Nanobody substitutions against MabA, round by round

The target is 3-oxoacyl-[acyl-carrier-protein] reductase MabA, from Bacteria, and the binder is a nanobody, a single-domain antibody. Both chains are numbered sequentially from their first residue.

Target sequence: MNAAGWDRTDQFLNATPEFAEKVVAINYLGPVHMCSAFLPGMIEAGGGRVVNLASDAGRVGSAGETIYAGAKGGVIALTKSLAREMARHQITVNCVCPGPTDTPLFAAQPEKLKEALVKAIPFRRLARPEEVAAPVLFFASDAASFITGQVISVSGGLTMAG

Starting binder: DVQLVESGGGLVQAGGSLRLSCAASGFTFGDYLMYWGRQAPGKGREWVSGILPNSDGTAYASSVKGRFTISRDNAKNTLYLQMNNLKPEDTALYYCVKNIGNIILIRRGGDIFGYWGQGTQVTVSS

Predicted starting complex, target first:
Amino acid sequence: MNAAGWDRTDQFLNATPEFAEKVVAINYLGPVHMCSAFLPGMIEAGGGRVVNLASDAGRVGSAGETIYAGAKGGVIALTKSLAREMARHQITVNCVCPGPTDTPLFAAQPEKLKEALVKAIPFRRLARPEEVAAPVLFFASDAASFITGQVISVSGGLTMAG
Amino acid sequence: DVQLVESGGGLVQAGGSLRLSCAASGFTFGDYLMYWGRQAPGKGREWVSGILPNSDGTAYASSVKGRFTISRDNAKNTLYLQMNNLKPEDTALYYCVKNIGNIILIRRGGDIFGYWGQGTQVTVSS
Repeated sequence: MNAAGWDRTDQFLNATPEFAEKVVAINYLGPVHMCSAFLPGMIEAGGGRVVNLASDAGRVGSAGETIYAGAKGGVIALTKSLAREMARHQITVNCVCPGPTDTPLFAAQPEKLKEALVKAIPFRRLARPEEVAAPVLFFASDAASFITGQVISVSGGLTMAG
Repeated sequence: DVQLVESGGGLVQAGGSLRLSCAASGFTFGDYLMYWGRQAPGKGREWVSGILPNSDGTAYASSVKGRFTISRDNAKNTLYLQMNNLKPEDTALYYCVKNIGNIILIRRGGDIFGYWGQGTQVTVSS
């Protein structure tokens, strides 16, 4: 989550049409446009790897992030559909869904909120950034050559979805 | 603004070694997966090596595996590439790469969609 506005939490009914359109454009259409631009070259090269970063919010929902959760759910669906289309071109398409992660933005949150979130995670701690990056690097590698269309949560057990 | 500044390139004889550095600024370096890429004369850009935020995992293109070692120093916001047993085909402009957005796209032959620095030239004479 590196673009401005990704972390804005608000009630659904407070969202403006302009905010909703921006959330969808950045979080969903961004990956769509990047795939559209880059996939023809991957096909010409005879293969490649696509690794989408979605969110557990897209798998199970997240109060206060309703429109964002929908956009990330769209990325999850995009991963599965594109994996089917790209299989004949030797291109894998997979998705990593981070849960709560120990970042400077999280560290700046109120202590009571941080404690409540950690308590909800079965491992009783946040993910480290490298723990989220590990499955991304794996999916990008030749070791994942037979894995496509898959979605994995990196959440310490907070999210269990099939 | 993201800035990636590579250094350490130069002219070296085959069999020699070089160590490349990339000074990163404008983002929280320690939170990101980082890559080295290169572009040989008359060829497209290709991925060379990648490393996890904490250096726990690395990956290499088959053409450099066993000869190149990627590393990072998060306290110095610096990415490194130790290149040993250099070959003439390693001659290229070498770039530090950070991914853009929430997607990683790698095509066969190794081109990575991302933010590429200015590059440092490595020339290996036969």

Every structure and every outcome below was computed, not measured: the effect of each substitution was inferred from how favorably a structure prediction model judged the interface.

The first round made three substitutions in the binder: T to V at position 58, I to N at position 103 and I to V at position 106. T58 sat at the edge of the interface near the target's L137. I103 packed against the target's P31, M34, V50 and N52, while I106 paired backbone to backbone with the target's R49. The predicted outcome for binding was a decline. The model gave no dependable placement for the variant, so its new contacts can't be read. One plausible cause is the polar asparagine replacing a greasy side chain at 103, but the three changes were not separated. The starting design remained the reference.

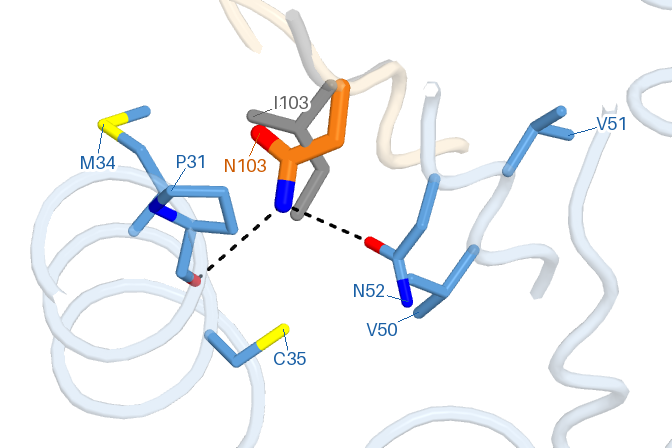
Close-up of I to N at position 103, with the old side chain in gray, the new one in orange and the target's P31, M34, C35, V50, V51 and N52 in blue. Only one of the repeated predictions is pictured each time, with dashes for its possible hydrogen bonds; the text goes by what most predictions agree on, which may be fewer bonds.

Next came a single substitution, L to F at position 52. In the starting design, the binder's L52 packed against the target's A133, A134 and L137. Set against the reference, the predicted advantage in binding went to the variant, by a plain margin. The contacts don't explain it: F52 made only a marginal contact with the target's V136, and nearby L33 and P53 lost contacts. The larger aromatic surface may suit this nonpolar patch, but that is an inference. F52 was carried forward.

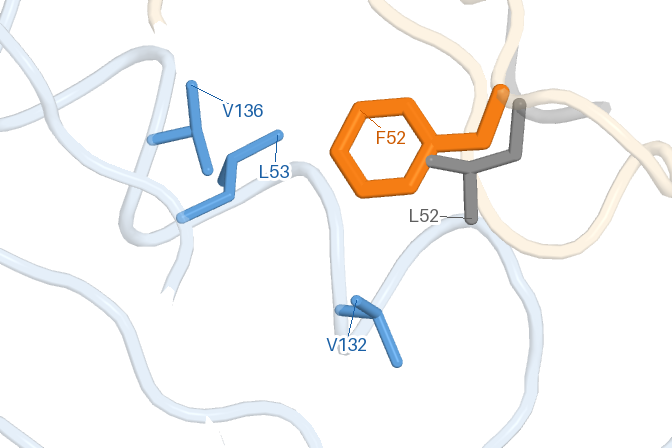
Close-up of L to F at position 52, with the old binder laid onto the new pose and the target's L53, V132 and V136 drawn.

Three substitutions followed together: L to I at position 33, L to Y at position 105 and F to S at position 113. L33 had no steady contact with the target in the new reference. L105 packed against the target's M34, F38 and V50, and F113 against M34 and F38. For this variant, association with the target was predicted to be strongly disfavored relative to the reference. No reliable pose emerged. Two of the changes put hydroxyl groups where nonpolar side chains had met a nonpolar surface, a likely source of trouble, though the round can't say which one mattered. The reference stayed put.

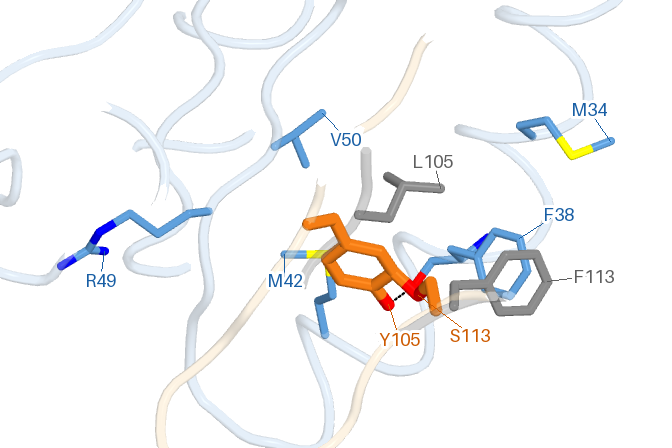
Close-up of L to Y at position 105 and F to S at position 113, with the target's M34, F38, M42, R49 and V50 drawn.

The following round paired D to L at position 56 with I to T at position 106. D56 lay at the margin of the target's P129, and I106 held its backbone pairing with the target's R49. The binder with both substitutions was predicted to engage the target far less tightly than the reference. With no trustworthy pose, the new contacts are unknown. Threonine is more polar than isoleucine, which may have hurt at 106, but the pair was never split. Both changes were dropped.

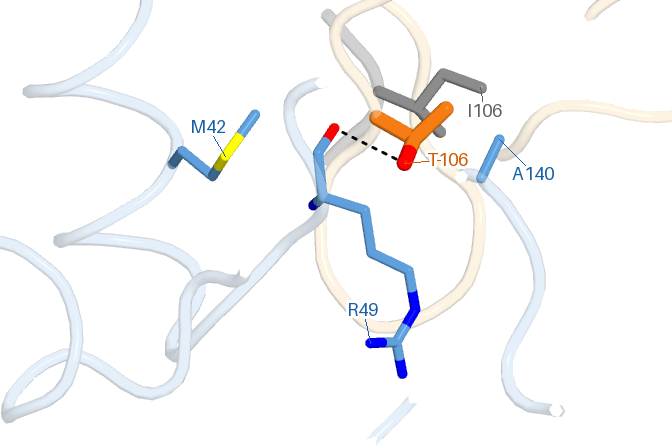
Close-up of I to T at position 106, with the target's M42, R49 and A140 drawn.

A single substitution, D to P at position 31, came next. The binder's D31 had no steady contact with the target. Introducing proline was predicted to keep the binder's affinity about where it was. P31 of the binder made no steady contact either, which fits a position lying outside the working interface. The reference kept its aspartate.

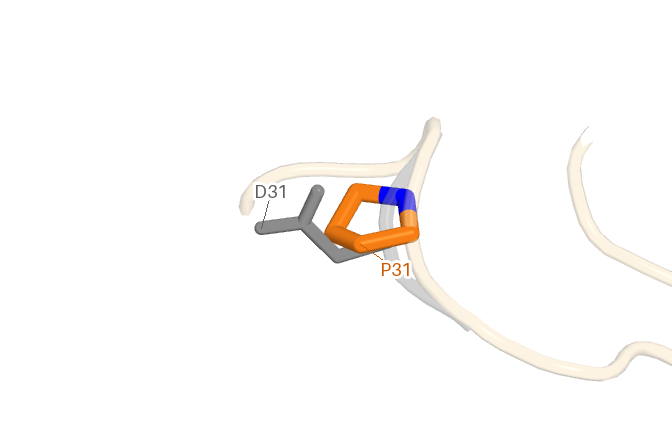
Close-up of D to P at position 31, with the old binder laid onto the new pose and no target residue close enough to be drawn.

Two substitutions were then made in the binder's third loop: I to Q at position 104 and R to Y at position 108. I104 paired through its backbone with the target's V51. R108 packed against the target's G46 and G47 and also formed a backbone hydrogen bond with G47. The predicted outcome for binding was a steep decline. The model could not settle the variant's pose. Losing arginine's positive charge and gaining a polar amide at 104 are both possible causes, and the round doesn't choose between them. Neither change was kept.

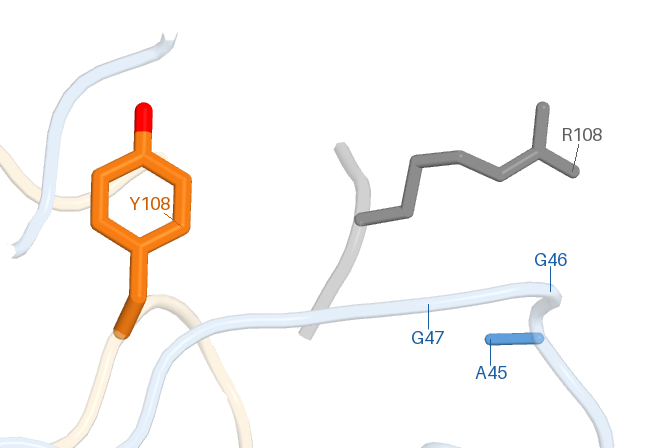
Close-up of R to Y at position 108, with the variant laid onto the earlier design's pose and the target's A45, G46 and G47 drawn.

Position 105 returned by itself, this time as L to W. The reference leucine still packed against the target's M34, F38 and V50. In the comparison, the predicted advantage in binding went to the reference, and it was large. The variant's placement was too uncertain to yield contacts. Tryptophan is much bulkier than leucine, so crowding is a reasonable inference. L105 stayed.

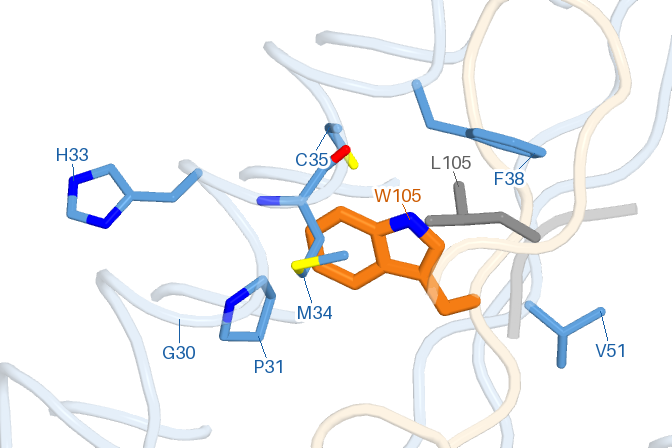
Close-up of L to W at position 105, with the variant laid onto the earlier design's pose and the target's G30, P31, H33, M34, C35, F38 and V51 drawn.

The next substitution was N to F at position 54, where the binder's asparagine made only marginal contact with the target's P104. For the binder carrying it, association with the target was predicted to be strongly favored over the reference. F54 packed firmly against P104. An aromatic ring resting on proline is a nonpolar pairing that asparagine's polar amide can't match, which probably accounts for much of the gain. F54 joined F52 in the reference.

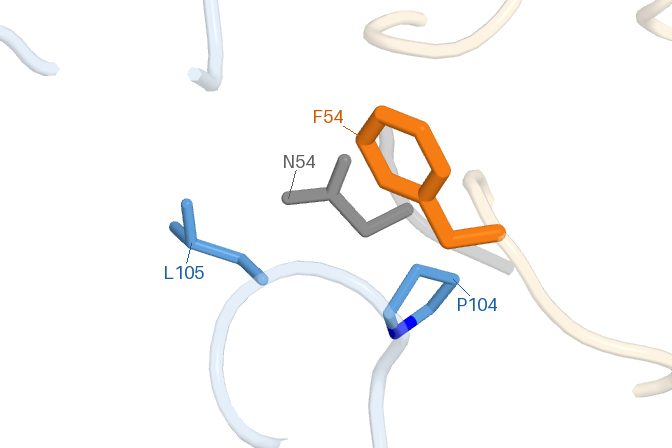
Close-up of N to F at position 54, with the target's P104 and L105 drawn.

Attention went back to position 52, with F to Y. The reference phenylalanine now packed against the target's A133 and V136. The tyrosine variant was predicted to engage the target less tightly than the reference did. Y52 packed against V132 and A133 instead, giving up V136. The two side chains differ by one hydroxyl, so added polarity beside a nonpolar patch is the likely cost. F52 was retained.

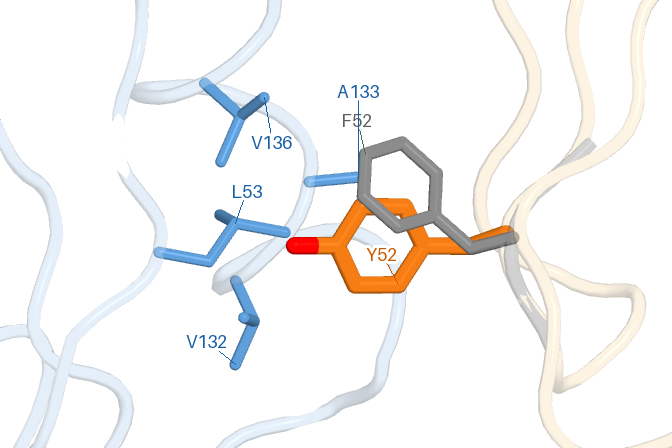
Close-up of F to Y at position 52, with the target's L53, V132, A133 and V136 drawn.

The same position was then tested with F to L, restoring the starting residue while F54 remained in place. F52 still packed against the target's A133 and V136. Introducing leucine was predicted to lower the binder's affinity for the target by a wide margin. L52 touched E130, A133 and L137, while the binder's A59 lost its contact with L137. Contact partners alone don't account for so large a drop; the loss of the aromatic ring may. The reference was unchanged.

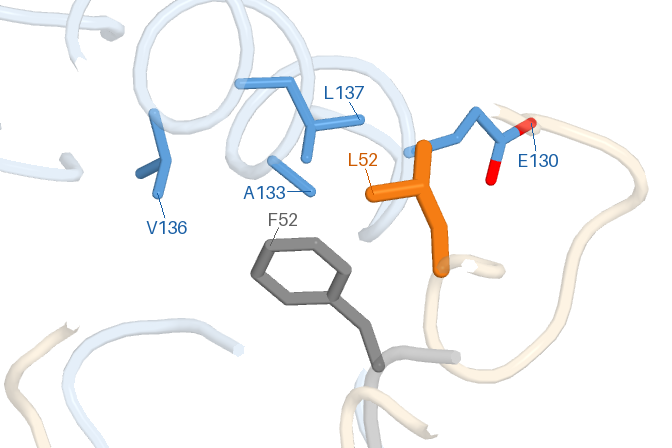
Close-up of F to L at position 52, with the target's E130, A133, V136 and L137 drawn.

Position 105 was tried again, now with L to V. In the current reference, L105 packed against the target's M34, C35, F38, M42 and V50. The predicted outcome for binding was a severe decline. No confident arrangement was found for the variant. Valine is still nonpolar but smaller, so it may fill the space around those residues poorly. L105 was kept once more.

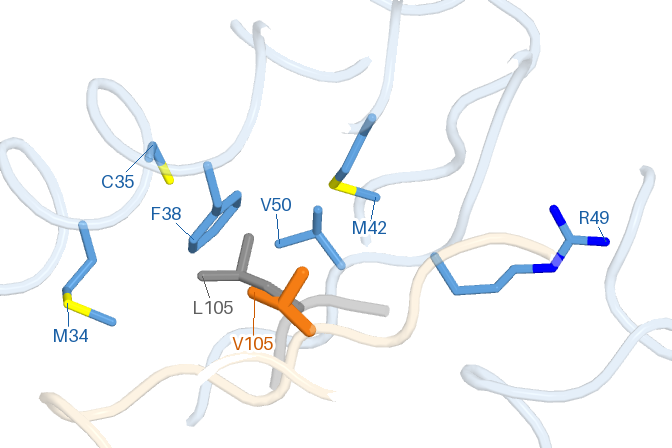
Close-up of L to V at position 105, with the target's M34, C35, F38, M42, R49 and V50 drawn.

Two substitutions were combined next: A to F at position 59 and I to W at position 100. The binder's A59 packed against the target's L137, and I100 against M34. Compared with the reference, the predicted advantage in binding went to the variant, again by a plain margin. F59 and W100 kept the same partners as the residues they replaced. Both offer more nonpolar surface, which may have helped, but credit can't be divided between them. Both were carried forward.

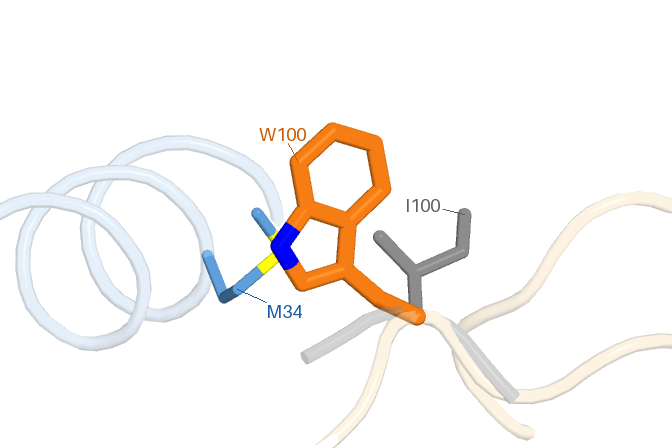
Close-up of I to W at position 100, with the target's M34 drawn.

A triple substitution followed: D to S at position 56, T to V at position 58 and R to P at position 108. D56 placed its negative charge near that of the target's E130, and T58 barely met L137. R108 packed against A45, G46 and G47, with a backbone hydrogen bond to G47. For this variant, association with the target was predicted to be heavily disfavored relative to the reference. S56 packed against P129 and V58 made no steady contact, while P108 lost the G47 hydrogen bond. Proline has no backbone N–H to offer, a likely handicap here, though this round alone can't assign the blame. All three were set aside.

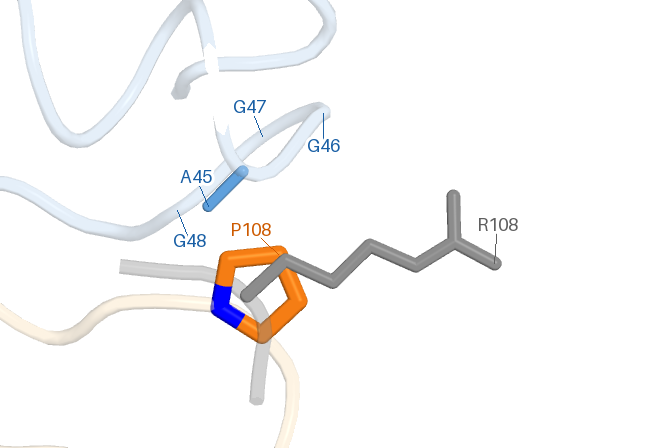
Close-up of R to P at position 108, with the target's A45, G46, G47 and G48 drawn.

I to V at position 106 was then tested on its own. I106 paired backbone to backbone with the target's R49. The valine variant was predicted to engage the target far less tightly than the reference. Yet the pairing with R49 survived; the only recorded loss was the contact between the binder's L105 and the target's C35. That hardly explains the size of the drop. Valine's smaller side chain may disturb the packing around it. I106 stayed.

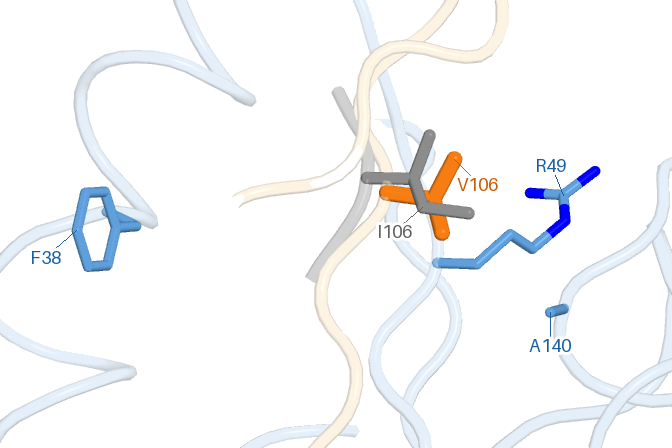
Close-up of I to V at position 106, with the target's F38, R49 and A140 drawn.

Another single substitution was F to L at position 113. The phenylalanine packed against the target's M34, A37 and F38. Introducing leucine was predicted to lower the binder's affinity for the target sharply. L113 met F38 and M42 but no longer M34 or A37. Contacts gained elsewhere by the binder's W47, F52 and F54 did not make up for it. The missing aromatic ring is the simplest suspect. F113 was kept.

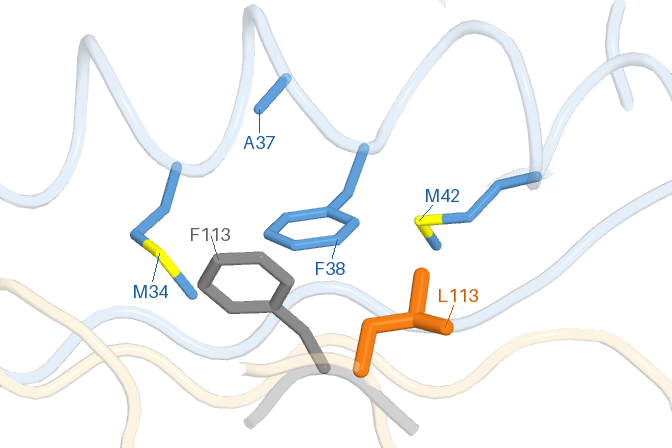
Close-up of F to L at position 113, with the target's M34, A37, F38 and M42 drawn.

D to S at position 56 and R to P at position 108 were next tried without the change at 58. D56 still sat near the like-charged E130 of the target, and R108 still packed against A45, G46 and G47 while bonding to G47 through its backbone. The predicted outcome for binding was a large decline. S56 only grazed P129 and E130, and P108 again lacked the G47 hydrogen bond. The change at 58 was therefore not needed for the loss, and proline at 108 remained a strong suspect. The reference held.

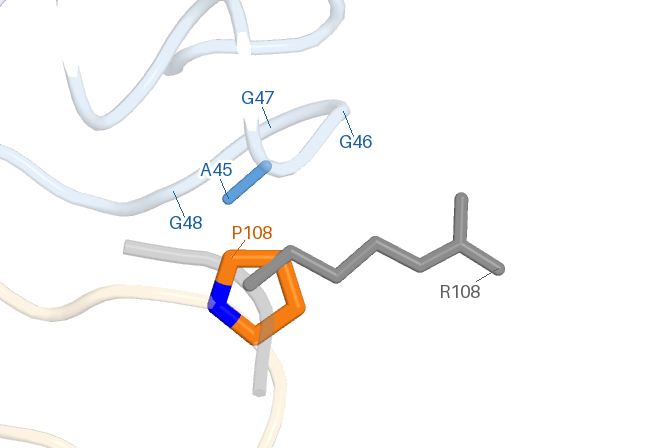
Close-up of R to P at position 108, here paired with D to S at position 56, with the target's A45, G46, G47 and G48 drawn.

The next round combined D to S at position 56, T to V at position 58 and W to P at position 100. D56 faced the like charge of the target's E130, T58 had a marginal contact with L137, and W100 packed against M34. Set beside the reference, the variant held the predicted advantage in binding, a plain one. S56 packed against P129, V58 had no steady contact, and P100 kept M34. Removing the charge clash at 56 is an attractive explanation, but the three changes were not isolated. All three entered the reference.

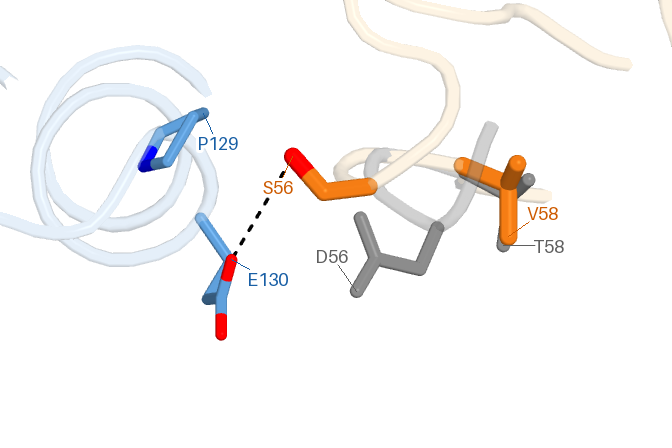
Close-up of D to S at position 56 and T to V at position 58, with the target's P129 and E130 drawn.

I to W at position 103 was tested on this updated reference. I103 packed against the target's P31, M34, V50 and N52. For the tryptophan variant, association with the target was predicted to be strongly disfavored relative to the reference. W103 kept all those partners and added C35, while the binder's L105 lost its own contact with C35. More contacts did not mean a better prediction; the bulky side chain may crowd its neighbors. I103 was retained.

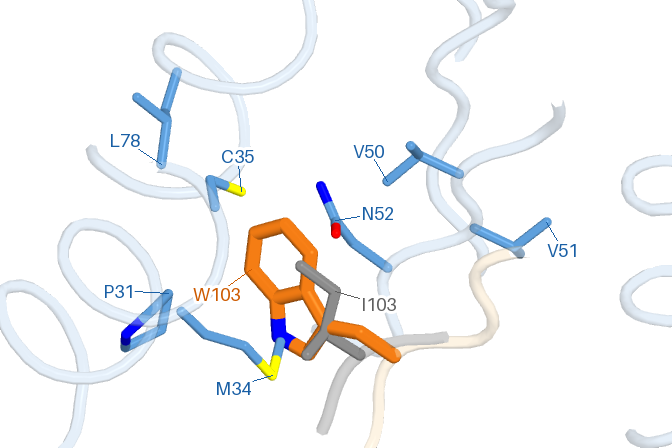
Close-up of I to W at position 103, with the target's P31, M34, C35, V50, V51, N52 and L78 drawn.

The overall best was therefore the design from the round before, carrying F52, F54, S56, V58, F59 and P100. Its predicted binding was far better than the starting design's.

Final binder: DVQLVESGGGLVQAGGSLRLSCAASGFTFGDYLMYWGRQAPGKGREWVSGIFPFSSGVFYASSVKGRFTISRDNAKNTLYLQMNNLKPEDTALYYCVKNPGNIILIRRGGDIFGYWGQGTQVTVSS

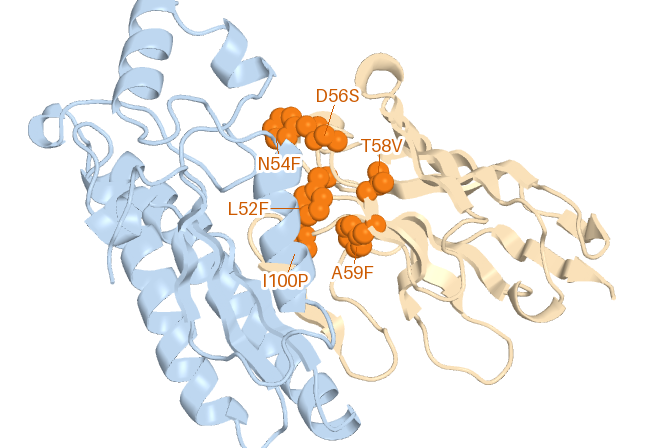
The whole final complex, with the target in pale blue, the binder in pale orange and the side chains that differ from the start as orange spheres.

What does this target want from a binder? The predictions favor a third loop that pairs its backbone with the target's L53, V51, R49 and G47 through the binder's N102, I104, I106 and R108. Around that pairing, they favor isoleucine at 103 and leucine at 105, facing a nonpolar surface that includes the target's M34 and V50. At 105, tryptophan and valine each failed alone, so size seems to matter as well as greasiness. Isoleucine is also favored at 106, where even valine cost a great deal, and phenylalanine at 113, where leucine did.

Arginine looks best at 108, near the target's A45, G46 and G47. Both rounds with proline there lost a backbone hydrogen bond and fared badly, although other changes came along. Keeping isoleucine at 104 is prudent, but glutamine was tried only alongside a change at 108.

In the second loop, the predictions favor phenylalanine at 52, against the target's A133, V136 and L137, and at 54, against T103 and P104. Phenylalanine at 59 is promising beside L137, but was never tested alone. A small, uncharged serine at 56 avoids placing a negative charge near E130, yet its benefit is unproven, as are the separate effects of valine at 58 and proline at 100.

What to avoid is polar groups against the nonpolar patches, oversized side chains at 103 and 105, and trimming at 105 or 106. Counting contacts is not enough: several variants kept or gained them and were still predicted to bind worse.